User: Which surface of the target, an ABM domain-containing protein, does this 89-residue minibinder cover?

Target: MYGTLARARVKPGKADELARVFEQNVELPEGSISVSVLRTDSDPDQVFITGVFASREAYQRNAASPEQDARFRRMRELLVADPEWHDGEVIFARHRAEAESRA

Starting binder: SAIALVERLKELNEELQDKIYTIYDKKLDAVEEEIEEVKEEGGEDAEEEVEELREEQVELIIEKNAERQELNYIQIGLNSILEILKAAQ

Co-folded model of the target and the binder:
């Protein structure tokens, strides 16, 4: 598994609007395992975005896709600057098989 | 001051990040516009022409992402330095 942990700052009060950009995509891209957006308690305009893919190749294929590029362009409009992308191999992960769906 | 210098370097790097959008997003918009024209015309080779244009899109996005990744590592380094300097005040 391969993915990113991206640190970003939203424009003031835009964290919920950022989450709605992700909600508009009903299906995850091919090879995607999980996506989440965390808003920190210490700073309500700071978010961490995670994306995990089955492989480095699946991550790279999505990153090069026109669909993902268009989503990033919409997302970027809500940020004060580009995210810090911390890409890497997932060295441990565990998920509950039937987790409840919550937004 | 050292904090002011690092903040200025971050601003310059952010200007370079924004320049990527000016260059590549114009090119990508032009390719998407051409795809729409080929689809509207419909010729017998339209599906093949659209596929070639989508391959061009992917190549441009790869170039765009490679340039942004270089600036991403610079920005991460500058942010880390700034956090250290501020904690030392």
């Amino acid at each position: 598994m391969y993915g990113t942990l991206a640190r970003a700052r939203v424009k003031p009060g835009k964290a919920d609007e950022l989450a709605r950009v992700f909600e508009q995509n009903v299906e995850l891209p091919e090879g995607s395992i999980s996506v989440s957006v965390l808003r920190t308690d210490s700073d309500p305009d700071q978010v961490f975005i995670t994306g995990v893919f089955a492989s480095r190749e699946a991550y790279q294929r999505n990153a090069a896709s026109p669909e993902q590029d268009a989503r990033f362009r919409r997302m970027r409009e809500l940020l004060v600057a580009d995210p810090e992308w911390h890409d890497g191999e997932v060295i441990f992960a565990r998920h509950r098989a039937e987790a409840e769906s919550r937004a | 001051s050292a904090i002011a210098l690092v903040e200025r370097l971050k601003e310059l790097n952010e200007e370079l990040q924004d320049k990527i959008y000016t260059i590549y997003d114009k090119k990508l918009d032009a390719v998407e516009e051409e795809i729409e024209e080929v689809k509207e015309e419909g010729g017998e080779d339209a599906e093949e022409e659209v596929e070639e244009l989508r391959e061009e899109q992917v190549e441009l996005i790869i170039e765009k992402n490679a340039e942004r990744q270089e600036l991403n590592y610079i920005q991460i380094g500058l942010n880390s330095i700034l956090e250290i300097l501020k904690a030392a005040q």

Reply: Two binder helices lie across the target's largely helical stretch from Ala63 to Arg76, a loop around Asp82, and strand residues Arg7 and Glu84 to His86. All structures and binding outcomes here are computed predictions, not measurements. Each candidate edits the template, meaning the best binder so far.

User: What does arginine 68 to tryptophan do?

Reply: Arg68 rests against target Phe72. The edit is predicted to impair binding. Tryptophan meets target Asp82 and Trp85 instead, while binder Gln17 and Tyr21 lose Asp82, suggesting that the bulky ring disturbs its neighbors.

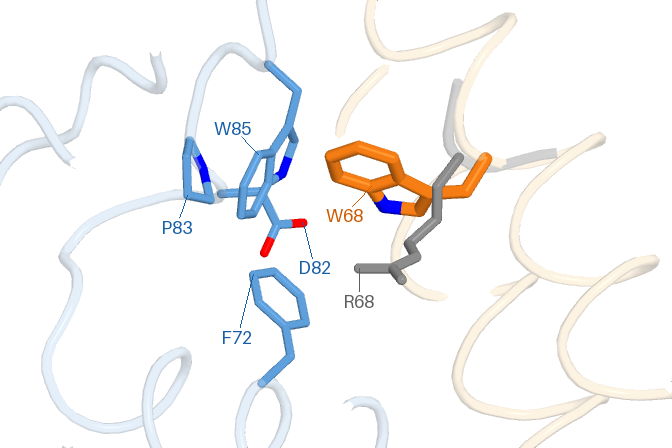
Arginine 68 to tryptophan near target Phe72, Asp82 and Trp85, with the old side chain gray, the new one orange and target residues blue. In every panel, a dashed line is a polar contact in that particular model; the text follows the consensus of the predictions, so the two can differ.

User: And isoleucine 61 to leucine with isoleucine 76 to valine?

Reply: Ile61 touches target Ala64, Pro66 and Asp69; Ile76 touches target Glu84 and His86. Together, the edits are predicted to diminish binding. Leu61 adds target Ser65, but Val76 loses Glu84, and binder Ile62 and Glu83 lose target Ala64 and Arg7, respectively. Altered side-chain shape may loosen the fit at either site.

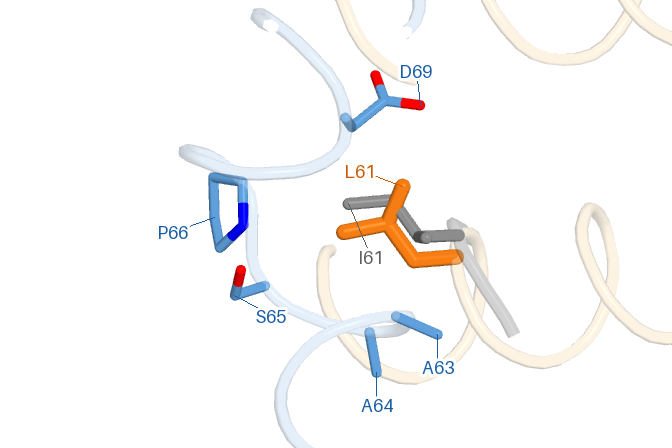
Isoleucine 61 to leucine beside target Ala64, Ser65, Pro66 and Asp69.

User: What about tyrosine 21 to methionine?

Reply: Tyr21 lies against target Phe72 and Arg76 and hydrogen-bonds to Asp82. Predicted binding is essentially unchanged. Methionine only grazes Asp82, so the ring's contacts appear dispensable.

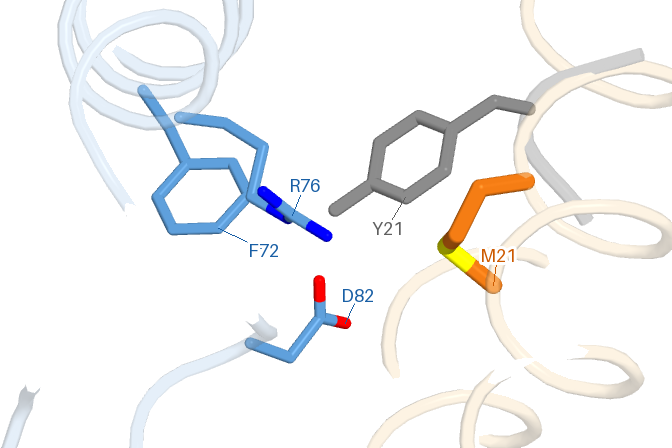
Tyrosine 21 to methionine near target Phe72, Arg76 and Asp82.

User: Aspartate 25 to tyrosine?

Reply: Asp25 forms a salt bridge with target Arg73 but sits near the negative Asp69. The candidate is predicted to match the template. Tyrosine leans on Arg73, and relief from repulsion may offset the lost bridge.

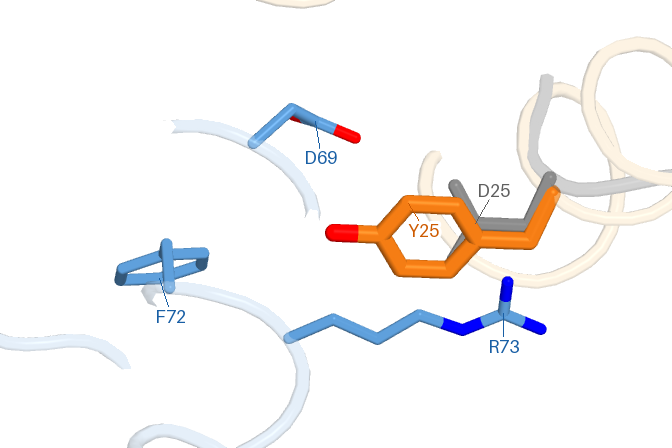
Aspartate 25 to tyrosine beside target Asp69, Phe72 and Arg73.

User: How about aspartate 25 to histidine?

Reply: This replaces the same acid between target Asp69 and Arg73, and predicted binding holds steady. Histidine touches both, hydrogen-bonding to Asp69. Meanwhile, target Asp82 trades binder Tyr21 for a salt bridge with binder Arg68, so gains and losses may cancel.

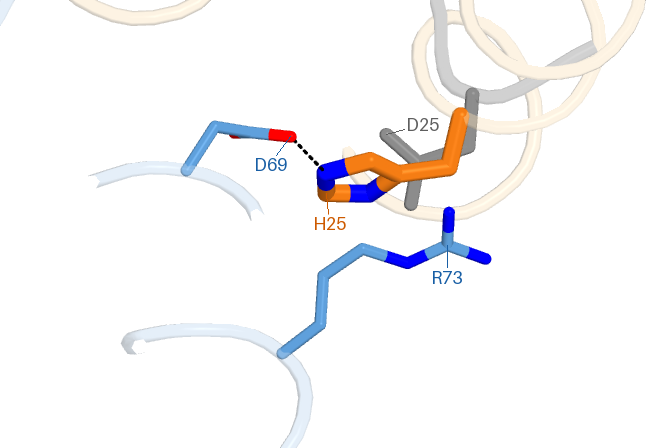
Aspartate 25 to histidine with target Asp69 and Arg73.

User: What happens with glutamate 83 to tyrosine?

Reply: Glu83 pairs with target Arg7. No real change in binding is predicted. Tyrosine finds no lasting partner, and binder Arg68 leaves target Phe72, suggesting that neither lost contact matters much.

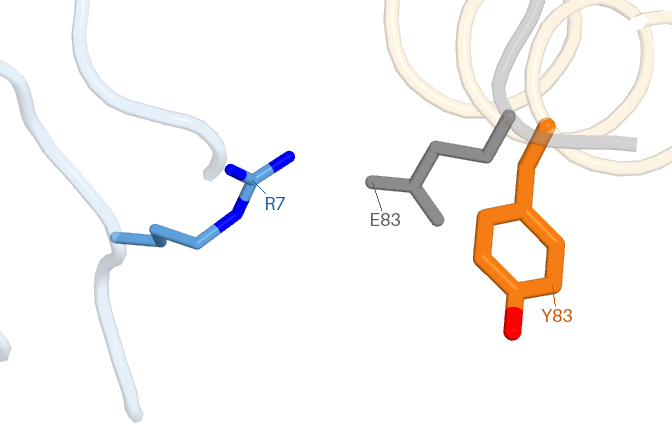
Glutamate 83 to tyrosine near target Arg7.

User: Glutamine 57 to arginine, together with isoleucine 76 to valine?

Reply: Gln57 touches target Pro66, and Ile76 spans target Glu84 and His86. Binding is predicted to stay level. Both replacements keep those contacts, which may explain why, although binder Glu83 loses its bridge to target Arg7.

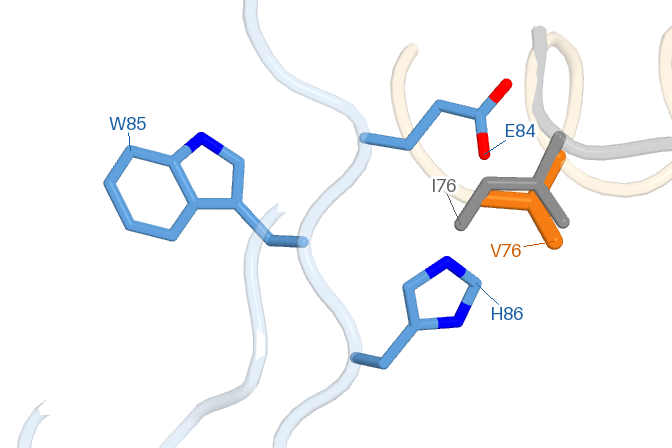
Isoleucine 76 to valine beside target Glu84, Trp85 and His86.

User: What does asparagine 65 to arginine do?

Reply: Asn65 hydrogen-bonds to the backbone of target Ala63. The edit is predicted to leave binding much as it is. Arginine touches Ala63 without that bond, binder Glu14 reaches target Ala81, and binder Arg68 shifts from target Phe72 to Trp85. These contacts may compensate.

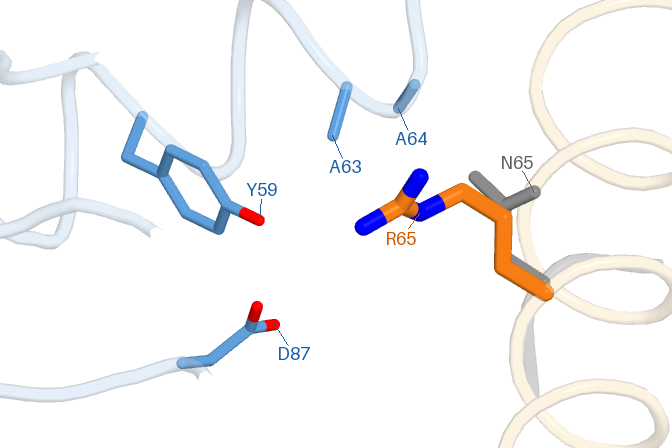
Asparagine 65 to arginine among target Tyr59, Ala63, Ala64 and Asp87.

User: And isoleucine 61 to alanine with glutamate 83 to phenylalanine?

Reply: Ile61 nestles among target Ala64, Pro66 and Asp69, while Glu83 bridges to target Arg7. This pair is predicted to impair binding severely. The binder cannot be placed reliably, so its new contacts are unknown. Since position 83 tolerates tyrosine, lost hydrophobic bulk at 61 is the likelier cause, though it is not isolated.

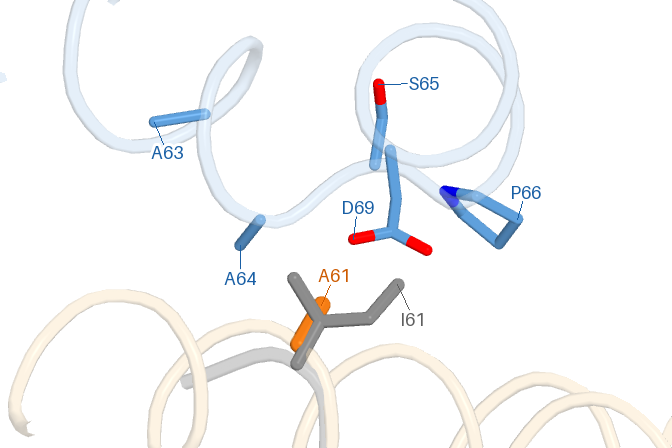
Isoleucine 61 to alanine, overlaid on the template's pose, near target Ala64, Pro66 and Asp69.

User: Tyrosine 21 to aspartate, plus isoleucine 84 to alanine?

Reply: Tyr21 contacts target Phe72, Arg76 and Asp82; binder Ile84 has no consistent target partner. Predicted binding hardly moves. Ala84 also lacks a partner. Binder Asp21 and Asp18 sit near the like-charged target Asp82, perhaps balanced by its new salt bridge with binder Arg68.

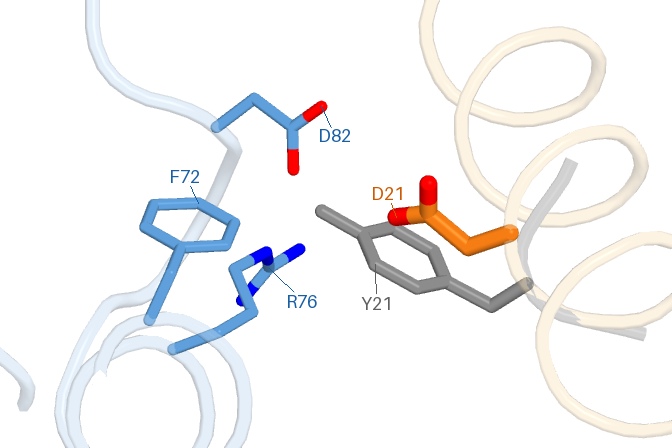
Tyrosine 21 to aspartate near target Phe72, Arg76 and Asp82.

User: What about isoleucine 76 to valine alone?

Reply: Ile76 lies over target Glu84 and His86. Shortening it is predicted to be neutral for binding. Valine retains both contacts, though binder Glu83 loses target Arg7. This points to Leu61, alone or in combination, as the problem in the earlier leucine and valine pair.

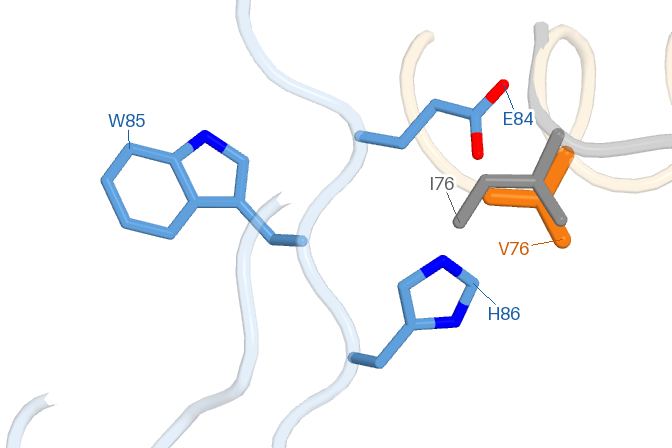
Isoleucine 76 to valine with target Glu84, Trp85 and His86.

User: Glutamine 57 to methionine?

Reply: Gln57 sits against target Pro66. The edit is predicted to improve binding, and this candidate becomes the template. Methionine keeps that contact, and binder Arg54 gains a salt bridge to target Glu67. A nonpolar chain probably suits the proline ring better than glutamine or the arginine tried earlier.

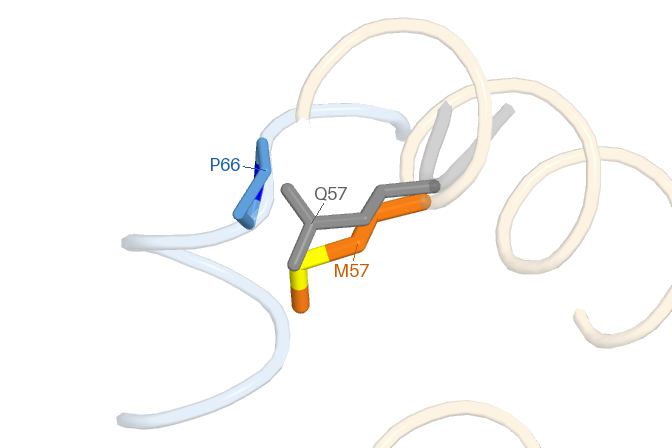
Glutamine 57 to methionine beside target Pro66.

User: How about aspartate 25 to asparagine with asparagine 79 to arginine?

Reply: Asp25 pairs with target Arg73 near Asp69, and Asn79 hydrogen-bonds to target Glu84. The combination is predicted to boost binding, so both edits join Met57 in the template.

Asn25 still touches Arg73, shedding both the bridge and the repulsion. Arg79 forms a salt bridge with Glu84 and lies against target Arg7 despite their shared charge. Binder Tyr21 exchanges target Asp82 for Arg73, and binder Glu83 loses Arg7. Earlier neutral edits at 25 hint that the new bridge matters, but neither edit is tested alone.

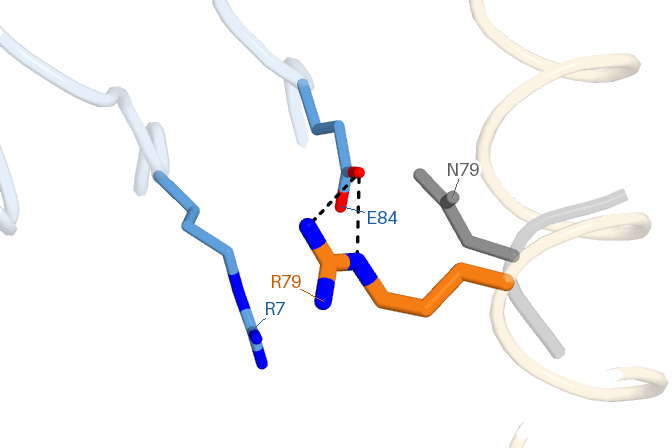
Asparagine 79 to arginine with target Arg7 and Glu84.

User: What does isoleucine 76 to valine do on this template?

Reply: Ile76 still covers target Glu84 and His86. Again, little difference in binding is predicted. Valine keeps both partners and seems large enough. Binder Lys10 and Gln75 also reach Glu84, without evident benefit.

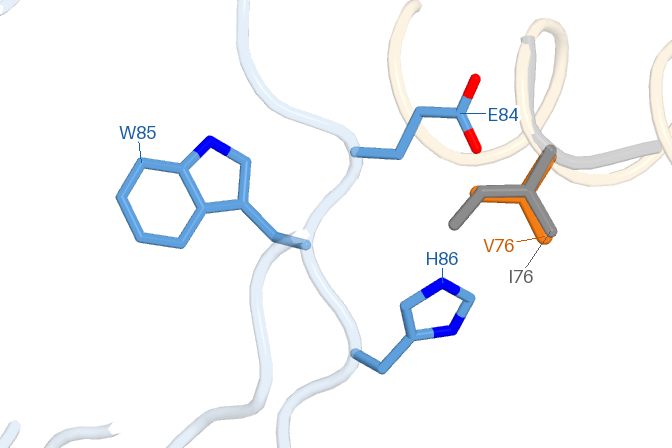
Isoleucine 76 to valine near target Glu84, Trp85 and His86.

User: Glutamate 14 to threonine with lysine 64 to phenylalanine?

Reply: Glu14 touches target Ala81, and Lys64 forms a salt bridge with target Asp69. These edits are predicted to diminish binding. Both replacements merely brush their partners, while binder Glu32 gains a bridge to target Arg73. Losing the positive charge beside Asp69 is a plausible cause, though Thr14 may contribute.

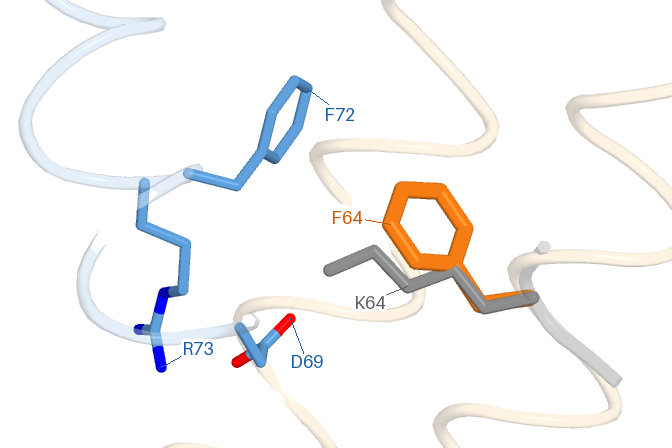
Lysine 64 to phenylalanine near target Asp69, Phe72 and Arg73.

User: And glutamine 17 to asparagine?

Reply: Gln17 rests on target Asp82. Predicted binding is on a par with the template's. The shorter amide hydrogen-bonds to Asp82, apparently an even trade.

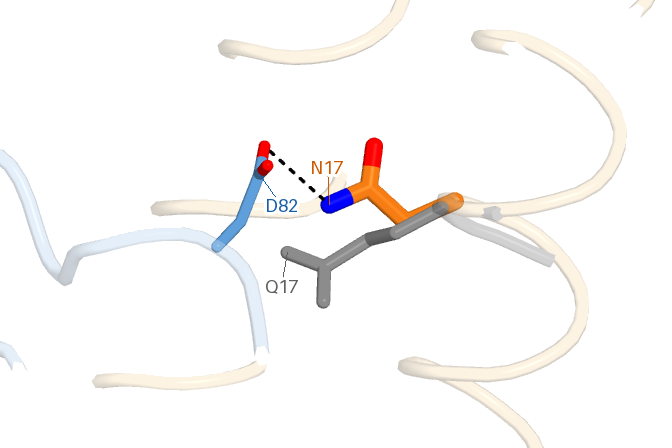
Glutamine 17 to asparagine beside target Asp82.

User: What about arginine 54 to tyrosine with lysine 64 to arginine?

Reply: Arg54 touches target Pro66 and pairs with Glu67; Lys64 pairs with target Asp69. The prediction is that these edits impair binding. Tyr54 keeps both neighbors but replaces the salt bridge with a hydrogen bond, whereas Arg64 preserves its bridge. That suggests the charge at 54 matters, although arginine's shape at 64 could also carry a cost.

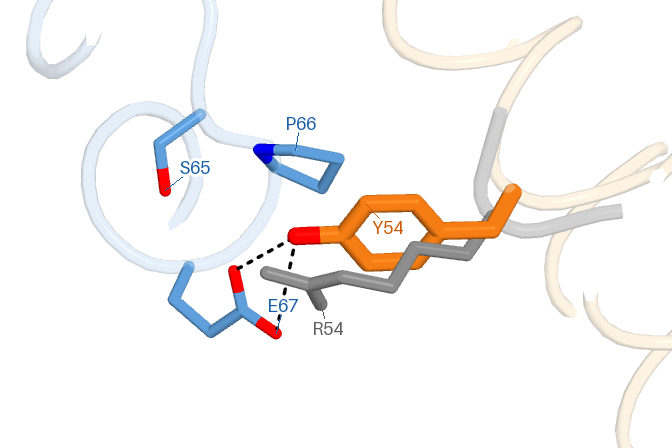
Arginine 54 to tyrosine beside target Ser65, Pro66 and Glu67.

User: Glutamate 14 to tyrosine?

Reply: Glu14 lies against target Ala81. Binding is expected to remain about the same. Tyrosine meets the same small residue, which probably offers a ring little extra surface.

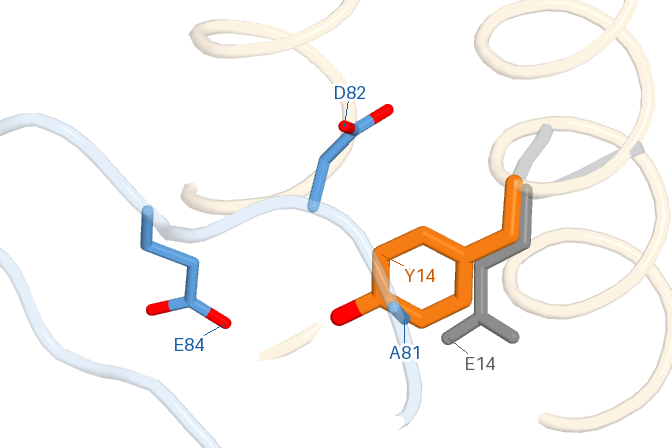
Glutamate 14 to tyrosine near target Ala81, Asp82 and Glu84.

User: And isoleucine 62 to tyrosine with arginine 68 to methionine?

Reply: Ile62 touches target Ala64, while Arg68 meets target Phe72 and bridges to Asp82. The pair is predicted to have little effect on binding. Tyr62 keeps Ala64, and Met68 touches Asp82 without a bridge. Binder Gln17 and Tyr21 lose target Asp82 and Arg73, respectively, perhaps offset by less repulsion between binder Asp18 and target Asp82.

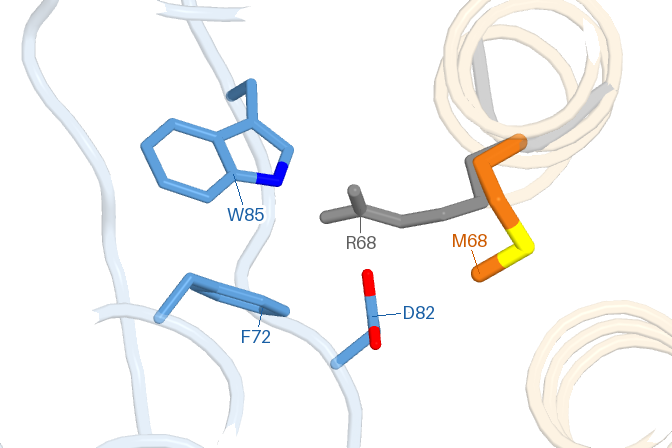
Arginine 68 to methionine among target Phe72, Asp82 and Trp85.

User: Which design comes out best overall?

Reply: It is the template carrying glutamine 57 to methionine, aspartate 25 to asparagine and asparagine 79 to arginine. Together they are predicted to improve binding greatly over the start, with a confidently modelled interface.

Final binder: SAIALVERLKELNEELQDKIYTIYNKKLDAVEEEIEEVKEEGGEDAEEEVEELREEMVELIIEKNAERQELNYIQIGLRSILEILKAAQ

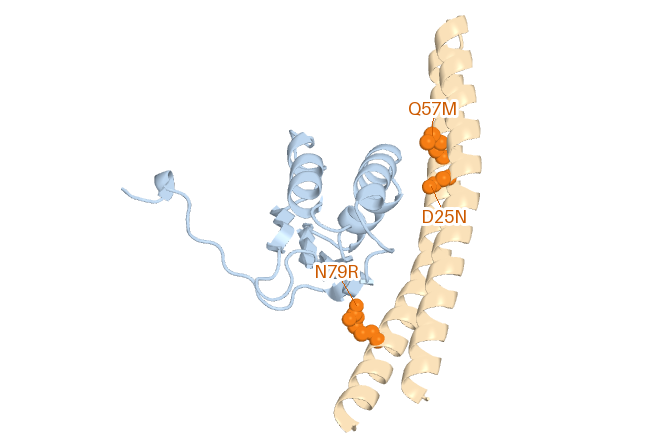
The whole final complex, with the target pale blue, the binder pale orange and side chains that differ from the start as orange spheres.

User: What does this target want from a binder?

Reply: The predictions favor nonpolar side chains around target Pro66, specifically binder Met57 and Ile61. They also favor positive charges facing the target's acids: binder Arg54, Lys64 and Arg79 opposite Glu67, Asp69 and Glu84, respectively, along with a neutral Asn25 beside target Arg73. Only methionine's benefit is isolated; the other preferences are inferred from paired edits. Binder Asp18 and Asp29 pair with target Arg76 and Arg73, and binder Asn72 bonds to the backbone of target Trp85, but their importance is untested.

Binder positions 17, 21, 62, 65 and 76 appear tolerant of the replacements tried. The predictions argue against tryptophan at 68 and, less certainly, against shrinking or reshaping Ile61 or replacing Arg54 or Lys64.